The surface this binder covers is made almost entirely of loops, in which exposed hydrophobic side chains sit among charged ones, including an acidic stretch near the C terminus. It belongs to a cupin type-2 domain-containing protein from a Poribacteria bacterium, and the binder is a nanobody. All structures and binding effects described here are computed, and none has been measured.

Target sequence: MTFGTVYINPGQANPRHMHPNCEEIIYILSGRCDHQLGDEWHALEAGMMLRIPRGVDHCARNTGWDAVRMIIAYSAPDRETIFYDD

Starting nanobody: EVQLVESGGGLVQAGGSLRLFCAASGFTVSDYKMAWLRQAPGKRREWVALINPRGRIYYADSVKDRFTISRDNAKNTVSLQMNSLKPEDTAIYFCARNESPDDILWGQGTQVTVSS

In silico complex, binder last:
């Protein structure tokens, strides 16, 4: 298992990616974002969480005015990642 | 100069097989995370298979047990054996050295078309 934190400035996004070997849970500590999960988009704000199944492409976009801060947990200690560059 | 060149694409009947090749120059494939991705018309690029420097291999669920990724260190190539092909496998297939969001090297792509 891997735990971490993510910080996204207003107007920024992390790149679209996926993890072939683990699922992920995110919990929004502060701010709000639009989060891609495969073909779906989810509006998230503080107190909400999202489960990302293994192998599903995803990204988070901070469309708000404040930084987005989140806790992330991965089901594996050796997280693998593939980036799509789009 | 670093470069990836894909080959082996073509037209094939459903149920058939193809083998794709990815030739690398300017770097050693076994030192990097190498992947196959594909893109069908009107769709976003999707991951197919990867092999990392430690030799760990992962497949997308949609191709598992039908596709096999391998590398040949003597020829400095990565291959994708595709068996039991389906029309939904029709796409441009890309080889990639996929290290980080700021360090992705793509080939030009090779077309695979599976007719019903």
């Amino acid at each position: 298992m891997t735990f971490g934190t993510v910080y996204i400035n207003p107007g920024q996004a992390n790149p679209r990616h996926m993890h072939p070997n683990c699922e992920e849970i995110i919990y929004i500590l502060s701010g709000r974002c639009d989060h891609q999960l495969g073909d779906e988009w989810h509006a998230l704000e503080a107190g909400m969480m999202l489960r990302i199944p293994r192998g599903v492409d995803h990204c988070a976009r901070n469309t708000g005015w404040d930084a987005v801060r989140m806790i992330i947990a991965y089901s594996a200690p050796d997280r693998e990642t593939i980036f799509y560059d789009d | 100069e670093v470069q990836l060149v894909e080959s082996g694409g073509g037209l094939v009947q459903a149920g058939g097989s193809l083998r794709l090749f990815c030739a690398a120059s300017g770097f050693t494939v076994s030192d990097y995370k190498m992947a196959w991705l594909r893109q069908a018309p009107g769709k976003r690029r999707e991951w197919v298979a990867l092999i990392n420097p430690r030799g760990r291999i992962y497949y997308a669920d949609s191709v598992k047990d039908r596709f096999t990724i391998s590398r040949d260190n003597a020829k400095n190539t990565v291959s994708l054996q595709m068996n039991s092909l389906k029309p939904e496998d029709t796409a441009i297939y890309f080889c990639a050295r996929n290290e980080s969001p700021d360090d992705i090297l793509w080939g030009q792509g090779t077309q695979v078309t599976v007719s019903s």

Numbering runs sequentially along each chain, without an antibody scheme. At the start, the binder's CDR loops lie mainly against the target's E80 to D85 and its P15, P20 and N21, while framework residues reach the target's R16, M18, Y84 and D85, among others. Each design makes substitutions in the current lead, initially the starting nanobody, and replaces it only if predicted to bind better.

## Design 1: N52→T

Does N52→T leave binding intact?

Result: Yes, predicted binding is essentially untouched. In CDR2, N52 hydrogen-bonds to the target's E80, whereas the shorter threonine only grazes it. That bond appears dispensable, and the starting nanobody remains the lead.

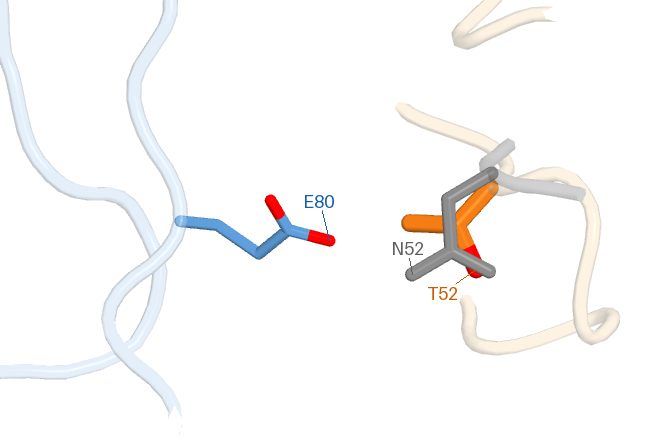
N52→T beside the target's E80, with the old side chain in gray, the new one in orange and target residues in blue. Here and below, any dashes link polar atoms that lie close in one sampled model; some don't hold up in repeat predictions, and the text doesn't count them.

## Design 2: P101→D

Does P101→D compromise recognition of the target?

Result: No, predicted recognition improves, and this becomes the current lead. Aspartate rests against the target's P15 and F83 just as proline did, so these CDR3 contacts do not explain the gain. In the framework, the binder's R44 trades packing on the target's G38 for a hydrogen bond to its backbone, and the binder's R45 gains one to the backbone of the target's Y84. A small shift in how the binder sits may be responsible.

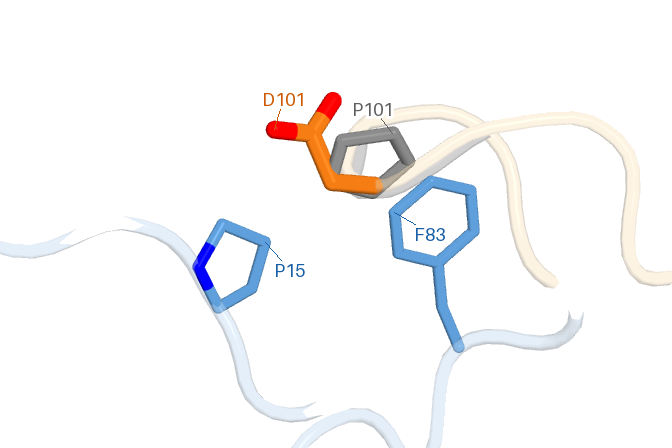
P101→D with the target's P15 and F83.

## Design 3: T28→P/R56→S

For binding to the target, is T28→P/R56→S an upgrade or a downgrade?

Result: Neither; the prediction is a sideways move. Position 28 in CDR1 makes no lasting contact with either side chain. In CDR2, serine gives up the salt bridge from R56 to the target's D78, which may be worth little because solvent competes for exposed charges.

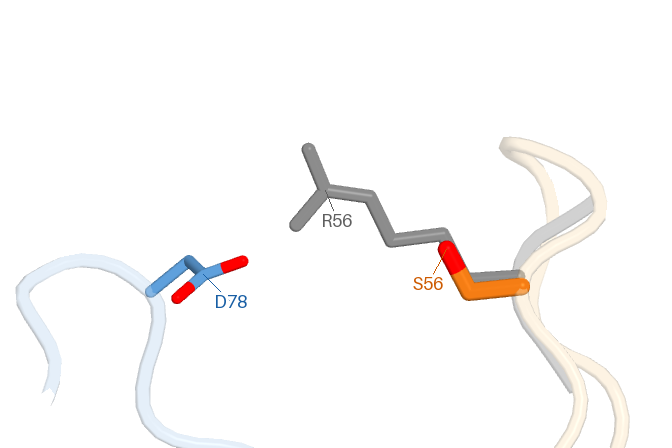
R56→S with the target's D78.

## Design 4: K33→L/N98→I

Could K33→L/N98→I boost the binder's affinity?

Result: No, it is predicted to reduce binding. K33 in CDR1 forms a salt bridge with the target's E80 and a hydrogen bond to the T81 backbone, while N98 in CDR3 bonds to the target's F83 backbone. Their hydrophobic replacements cannot make these bonds and touch only the target's I82. Lost polar contacts are a plausible cause, though the pair does not show which substitution matters more.

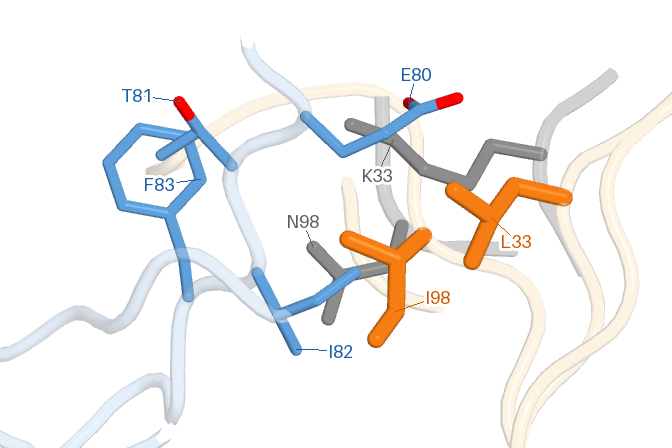
K33→L/N98→I with the target's E80, T81, I82 and F83.

## Design 5: S100→G/I104→L

Does S100→G/I104→L leave binding intact?

Result: No, it impairs predicted binding. In CDR3, position 100 still just brushes the target's F83, and leucine at 104 lies against the target's F83 and D85 as isoleucine did. The contacts offer no explanation; glycine might loosen the loop, or leucine's different branching might fit less well.

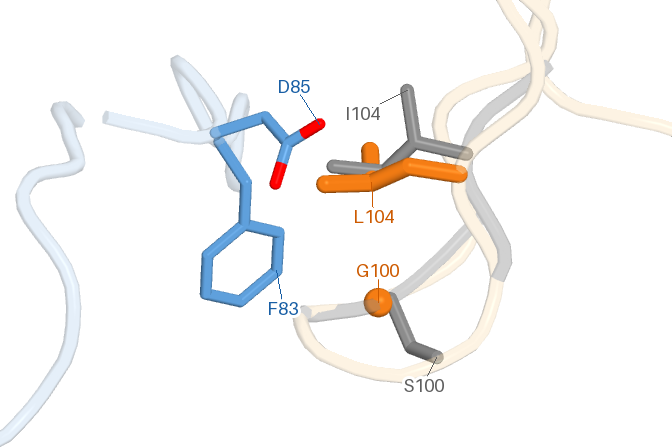
S100→G/I104→L with the target's F83 and D85.

## Design 6: Y58→H/N98→F

Does Y58→H/N98→F compromise recognition of the target?

Result: Yes, predicted recognition is severely compromised. In the current lead, Y58 of CDR2 covers the target's P20, N21 and E80, and N98 holds the target's F83 backbone. The variant settles into no reliable binding position, so its contacts cannot be read and neither substitution can be singled out.

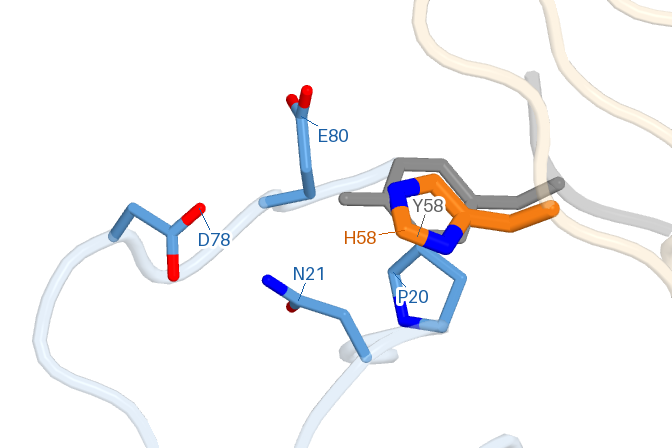
Y58→H with the target's P20, N21, D78 and E80.

## Design 7: D31→S

Is D31→S an upgrade or a downgrade for binding?

Result: Neither; computed binding stays about the same. Neither aspartate nor serine at this CDR1 position touches the target consistently, which probably explains why removing the charge matters so little.

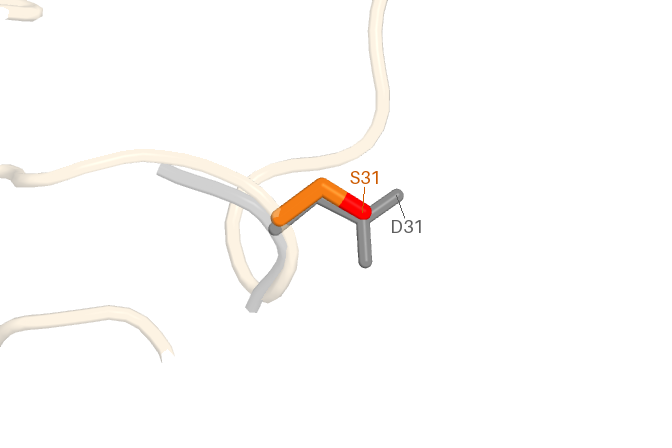
D31→S, with no target residue near enough to be drawn.

## Design 8: N98→F

Could N98→F strengthen binding?

Result: No, predicted binding falls sharply. Phenylalanine still lies against the target's I82 and F83, but has no amide to bond with the F83 backbone. The binder's R45 also loses its bond to the target's Y84. Position 98 seems to need a compact hydrogen-bonding side chain, and this substitution alone could account for much of the loss in design 6.

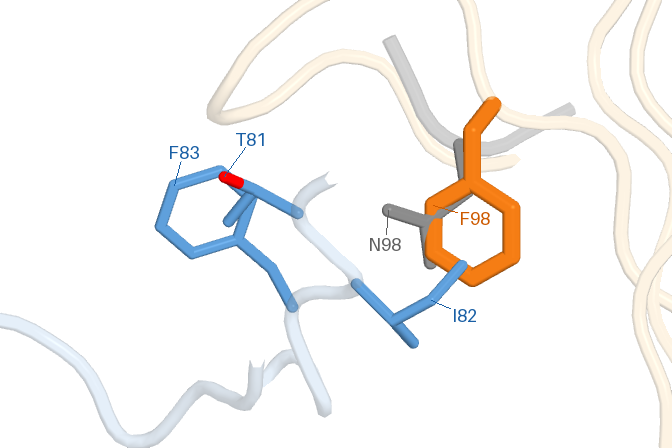
N98→F with the target's T81, I82 and F83.

## Design 9: K33→Y

Does K33→Y leave binding intact?

Result: No, it greatly impairs predicted binding. Tyrosine hydrogen-bonds to the target's E80 but gives up lysine's salt bridge, its bond to the target's T81 backbone and its packing on E80 and I82. The binder's R44 and R45 also lose contacts with the target's R16. A rigid ring may disturb the wider interface where a slender, flexible lysine fits.

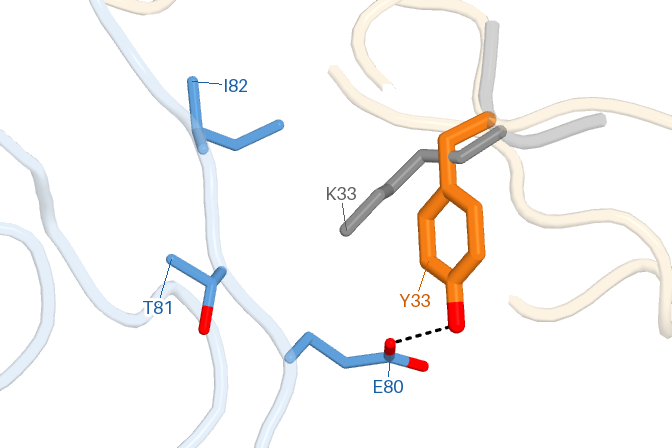
K33→Y with the target's E80, T81 and I82.

## Design 10: L50→F

Does L50→F compromise recognition of the target?

Result: No, predicted recognition is about the same. Phenylalanine takes over leucine's CDR2 contacts with the target's E80 and I82. The binder's K33 loses its packing on both and its bond to the target's T81, so those contacts alone probably do not explain why replacing lysine is costly.

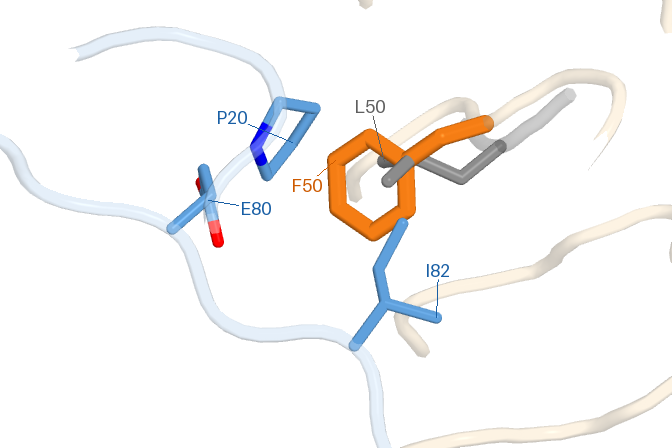
L50→F with the target's P20, E80 and I82.

## Design 11: Y58→V

For binding, is Y58→V an upgrade or a downgrade?

Result: A large downgrade in the prediction. Tyrosine spans the target's P20, N21 and E80, while valine reaches only P20, and the binder's K33 and R44 lose packing too. A broad ring appears necessary to bridge these two target loops.

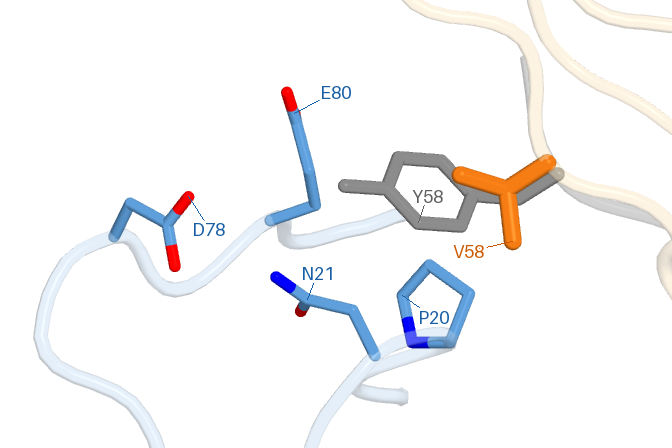
Y58→V with the target's P20, N21, D78 and E80.

## Design 12: I104→T

Could I104→T raise affinity for the target?

Result: No, it is expected to reduce binding. Threonine gains a hydrogen bond to the target's D85 but loses isoleucine's packing on F83 and D85. An exposed polar bond is probably poor compensation for hydrophobic cover over an aromatic ring.

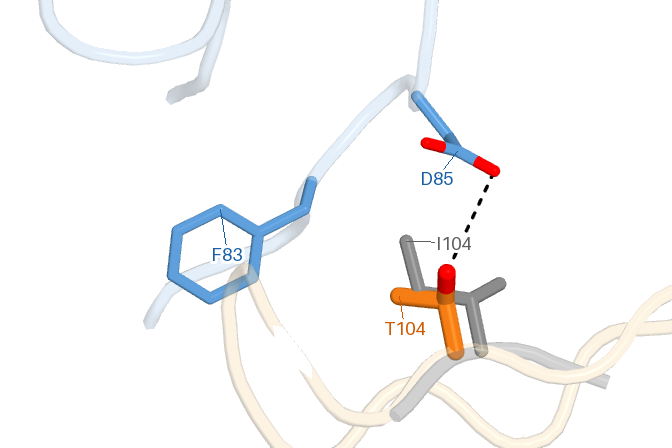
I104→T with the target's F83 and D85.

## Design 13: K33→N/I104→A

Does K33→N/I104→A leave binding intact?

Result: No, predicted binding is badly impaired, and no dependable bound arrangement emerges. Both replacements are shorter than the originals, so they may fall short of the target's E80 to I82 at position 33 and its F83 and D85 at position 104. Their separate effects are unknown.

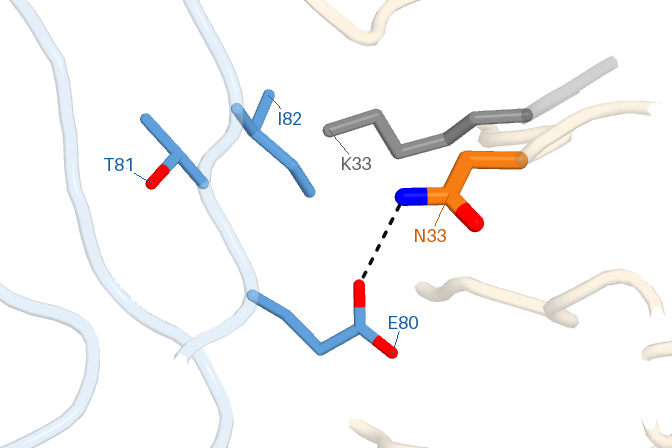
K33→N with the target's E80, T81 and I82.

## Design 14: L50→P/D101→L

Does L50→P/D101→L compromise recognition of the target?

Result: No, predicted recognition improves, and both substitutions enter the current lead. Proline at 50 keeps contact with the target's I82 and exchanges E80 for P20. Leucine at 101 meets the target's P15 and F83, a nonpolar pair that plausibly suits it better than aspartate. The binder's W47 also leaves the target's I82 and gains packing and a backbone hydrogen bond at the target's G55. The credit cannot be divided between the two substitutions.

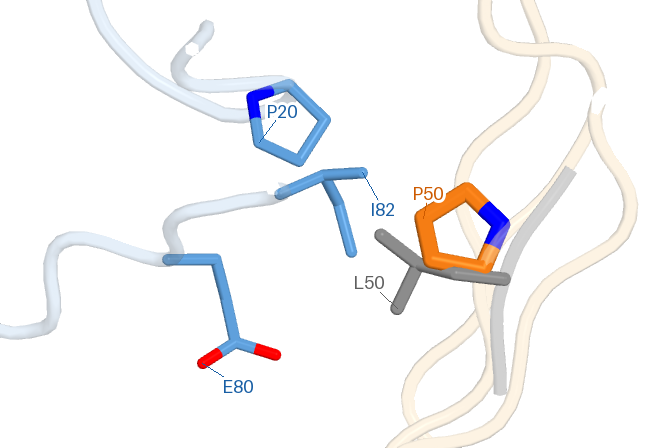
L50→P with the target's P20, E80 and I82.

## Design 15: L101→I

Is L101→I an upgrade or a downgrade for binding?

Result: Neither; it is a sideways move in predicted binding, so leucine stays. Isoleucine meets the same P15 and F83 on the target, suggesting that this spot is indifferent to where the side chain branches.

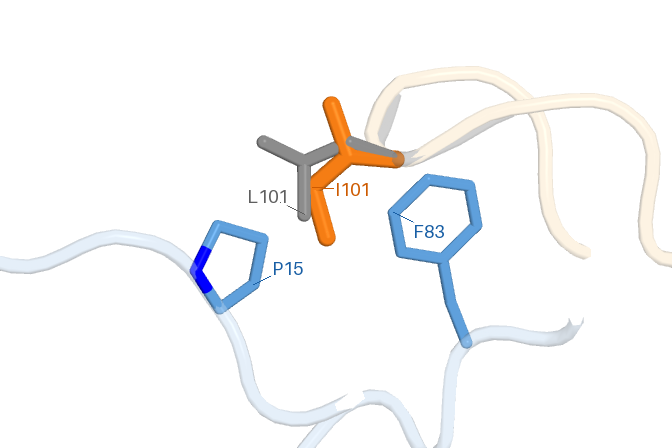
L101→I with the target's P15 and F83.

## Design 16: S100→A

Could S100→A boost binding?

Result: No, predicted binding stays level. Alanine, like serine, only skims the target's F83, so the hydroxyl seems unimportant. This does not settle design 5, since glycine frees the backbone in a way that alanine does not.

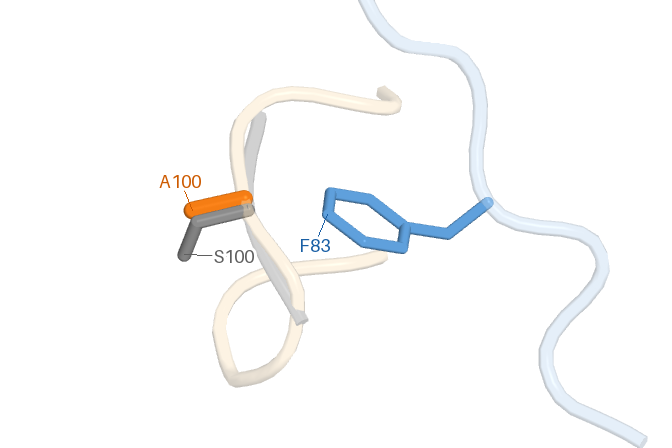
S100→A with the target's F83.

## Design 17: N98→D/L101→V

Does N98→D/L101→V leave binding intact?

Result: No, predicted binding drops steeply, and the complex cannot be modelled with confidence. Aspartate has the shape of N98 but lacks its hydrogen-bond donor and brings negative charge toward an acidic stretch of the target. Valine shortens the reach toward the target's P15 and F83. Position 101 has accepted varied side chains, making N98→D the likelier cause, though it is not tested alone.

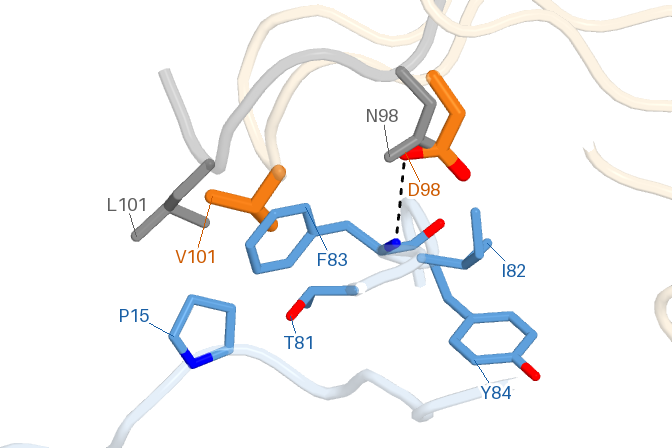
N98→D/L101→V with the target's P15, T81, I82, F83 and Y84.

## Design 18: I104→G

Does I104→G compromise recognition of the target?

Result: Yes, predicted recognition suffers severely, with no trustworthy placement of the binder. Glycine removes the whole side chain that covers the target's F83 and D85 and may also loosen CDR3. Together with the threonine result, this suggests that hydrophobic bulk matters at 104.

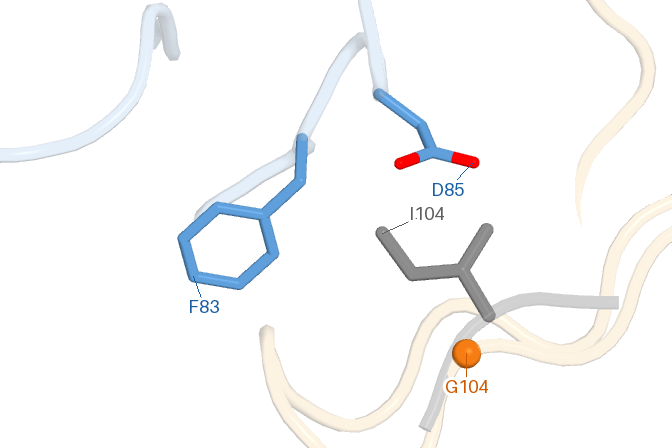
I104→G with the target's F83 and D85.

## Design 19: R54→G/Y58→F

For binding, is R54→G/Y58→F an upgrade or a downgrade?

Result: Neither; the computed outcome is about the same. The binder's position 54 in CDR2 has no stable contact before or after. Phenylalanine at 58 keeps tyrosine's contacts with the target's P20, N21 and E80, suggesting that the ring matters more than the hydroxyl.

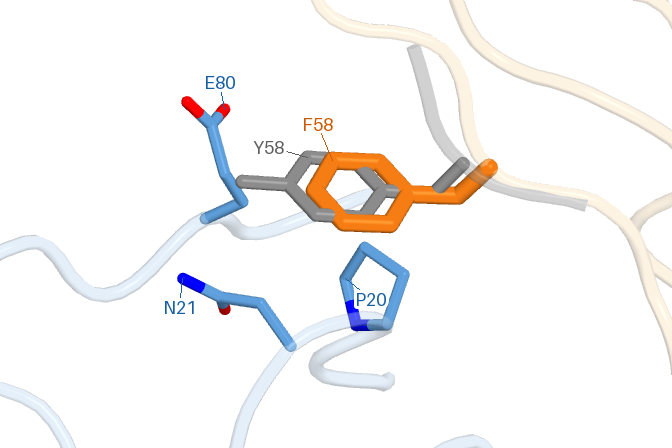
Y58→F with the target's P20, N21 and E80.

## The best design and what the target wants

The best design is design 14, which differs from the start by L50→P/P101→L. It is predicted to bind far better than the starting nanobody, and its interface is modelled with confidence.

Final nanobody: EVQLVESGGGLVQAGGSLRLFCAASGFTVSDYKMAWLRQAPGKRREWVAPINPRGRIYYADSVKDRFTISRDNAKNTVSLQMNSLKPEDTAIYFCARNESLDDILWGQGTQVTVSS

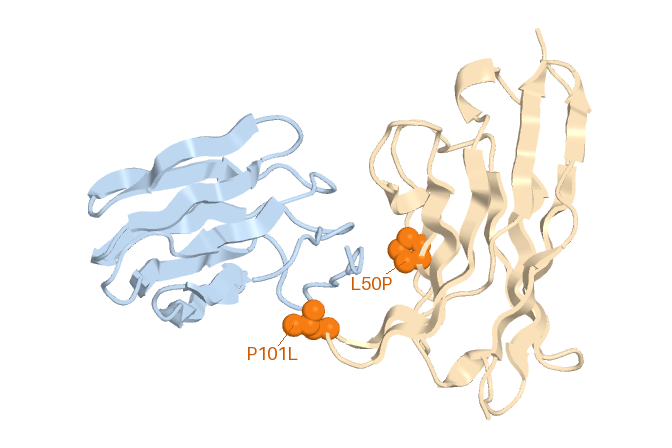
The whole final complex, with the target in pale blue, the binder in pale orange and side chains that differ from the start as orange spheres.

The predictions favor a binder that grips the target's E80 to D85 through both its backbone and its side chains. They favor asparagine at binder position 98, bonded to the target's F83 backbone, and lysine at 33, reaching the target's T81 backbone and I82. That lysine's salt bridge to E80 is absent from the final model, so charge pairing is unlikely to be its whole role. They also favor isoleucine at 104 over the target's F83 and D85, and tyrosine or phenylalanine at 58 across the target's P20, N21 and E80.

Proline at binder position 50 together with leucine or isoleucine at 101 gives the best predicted binding. The binder's framework residues L37, R44, R45, W47, D61 and W106 also contact the target, but their importance is untested. Binder positions 28, 31, 52, 54 and 56 tolerate the substitutions tried, and 100 accepts alanine.

The predictions argue against bulky aromatics at 33 or 98, a small side chain such as valine at 58, and a smaller or polar one at 104. Above all, they discourage trading a well-placed backbone hydrogen bond for bulk, or hydrophobic cover for an exposed polar contact.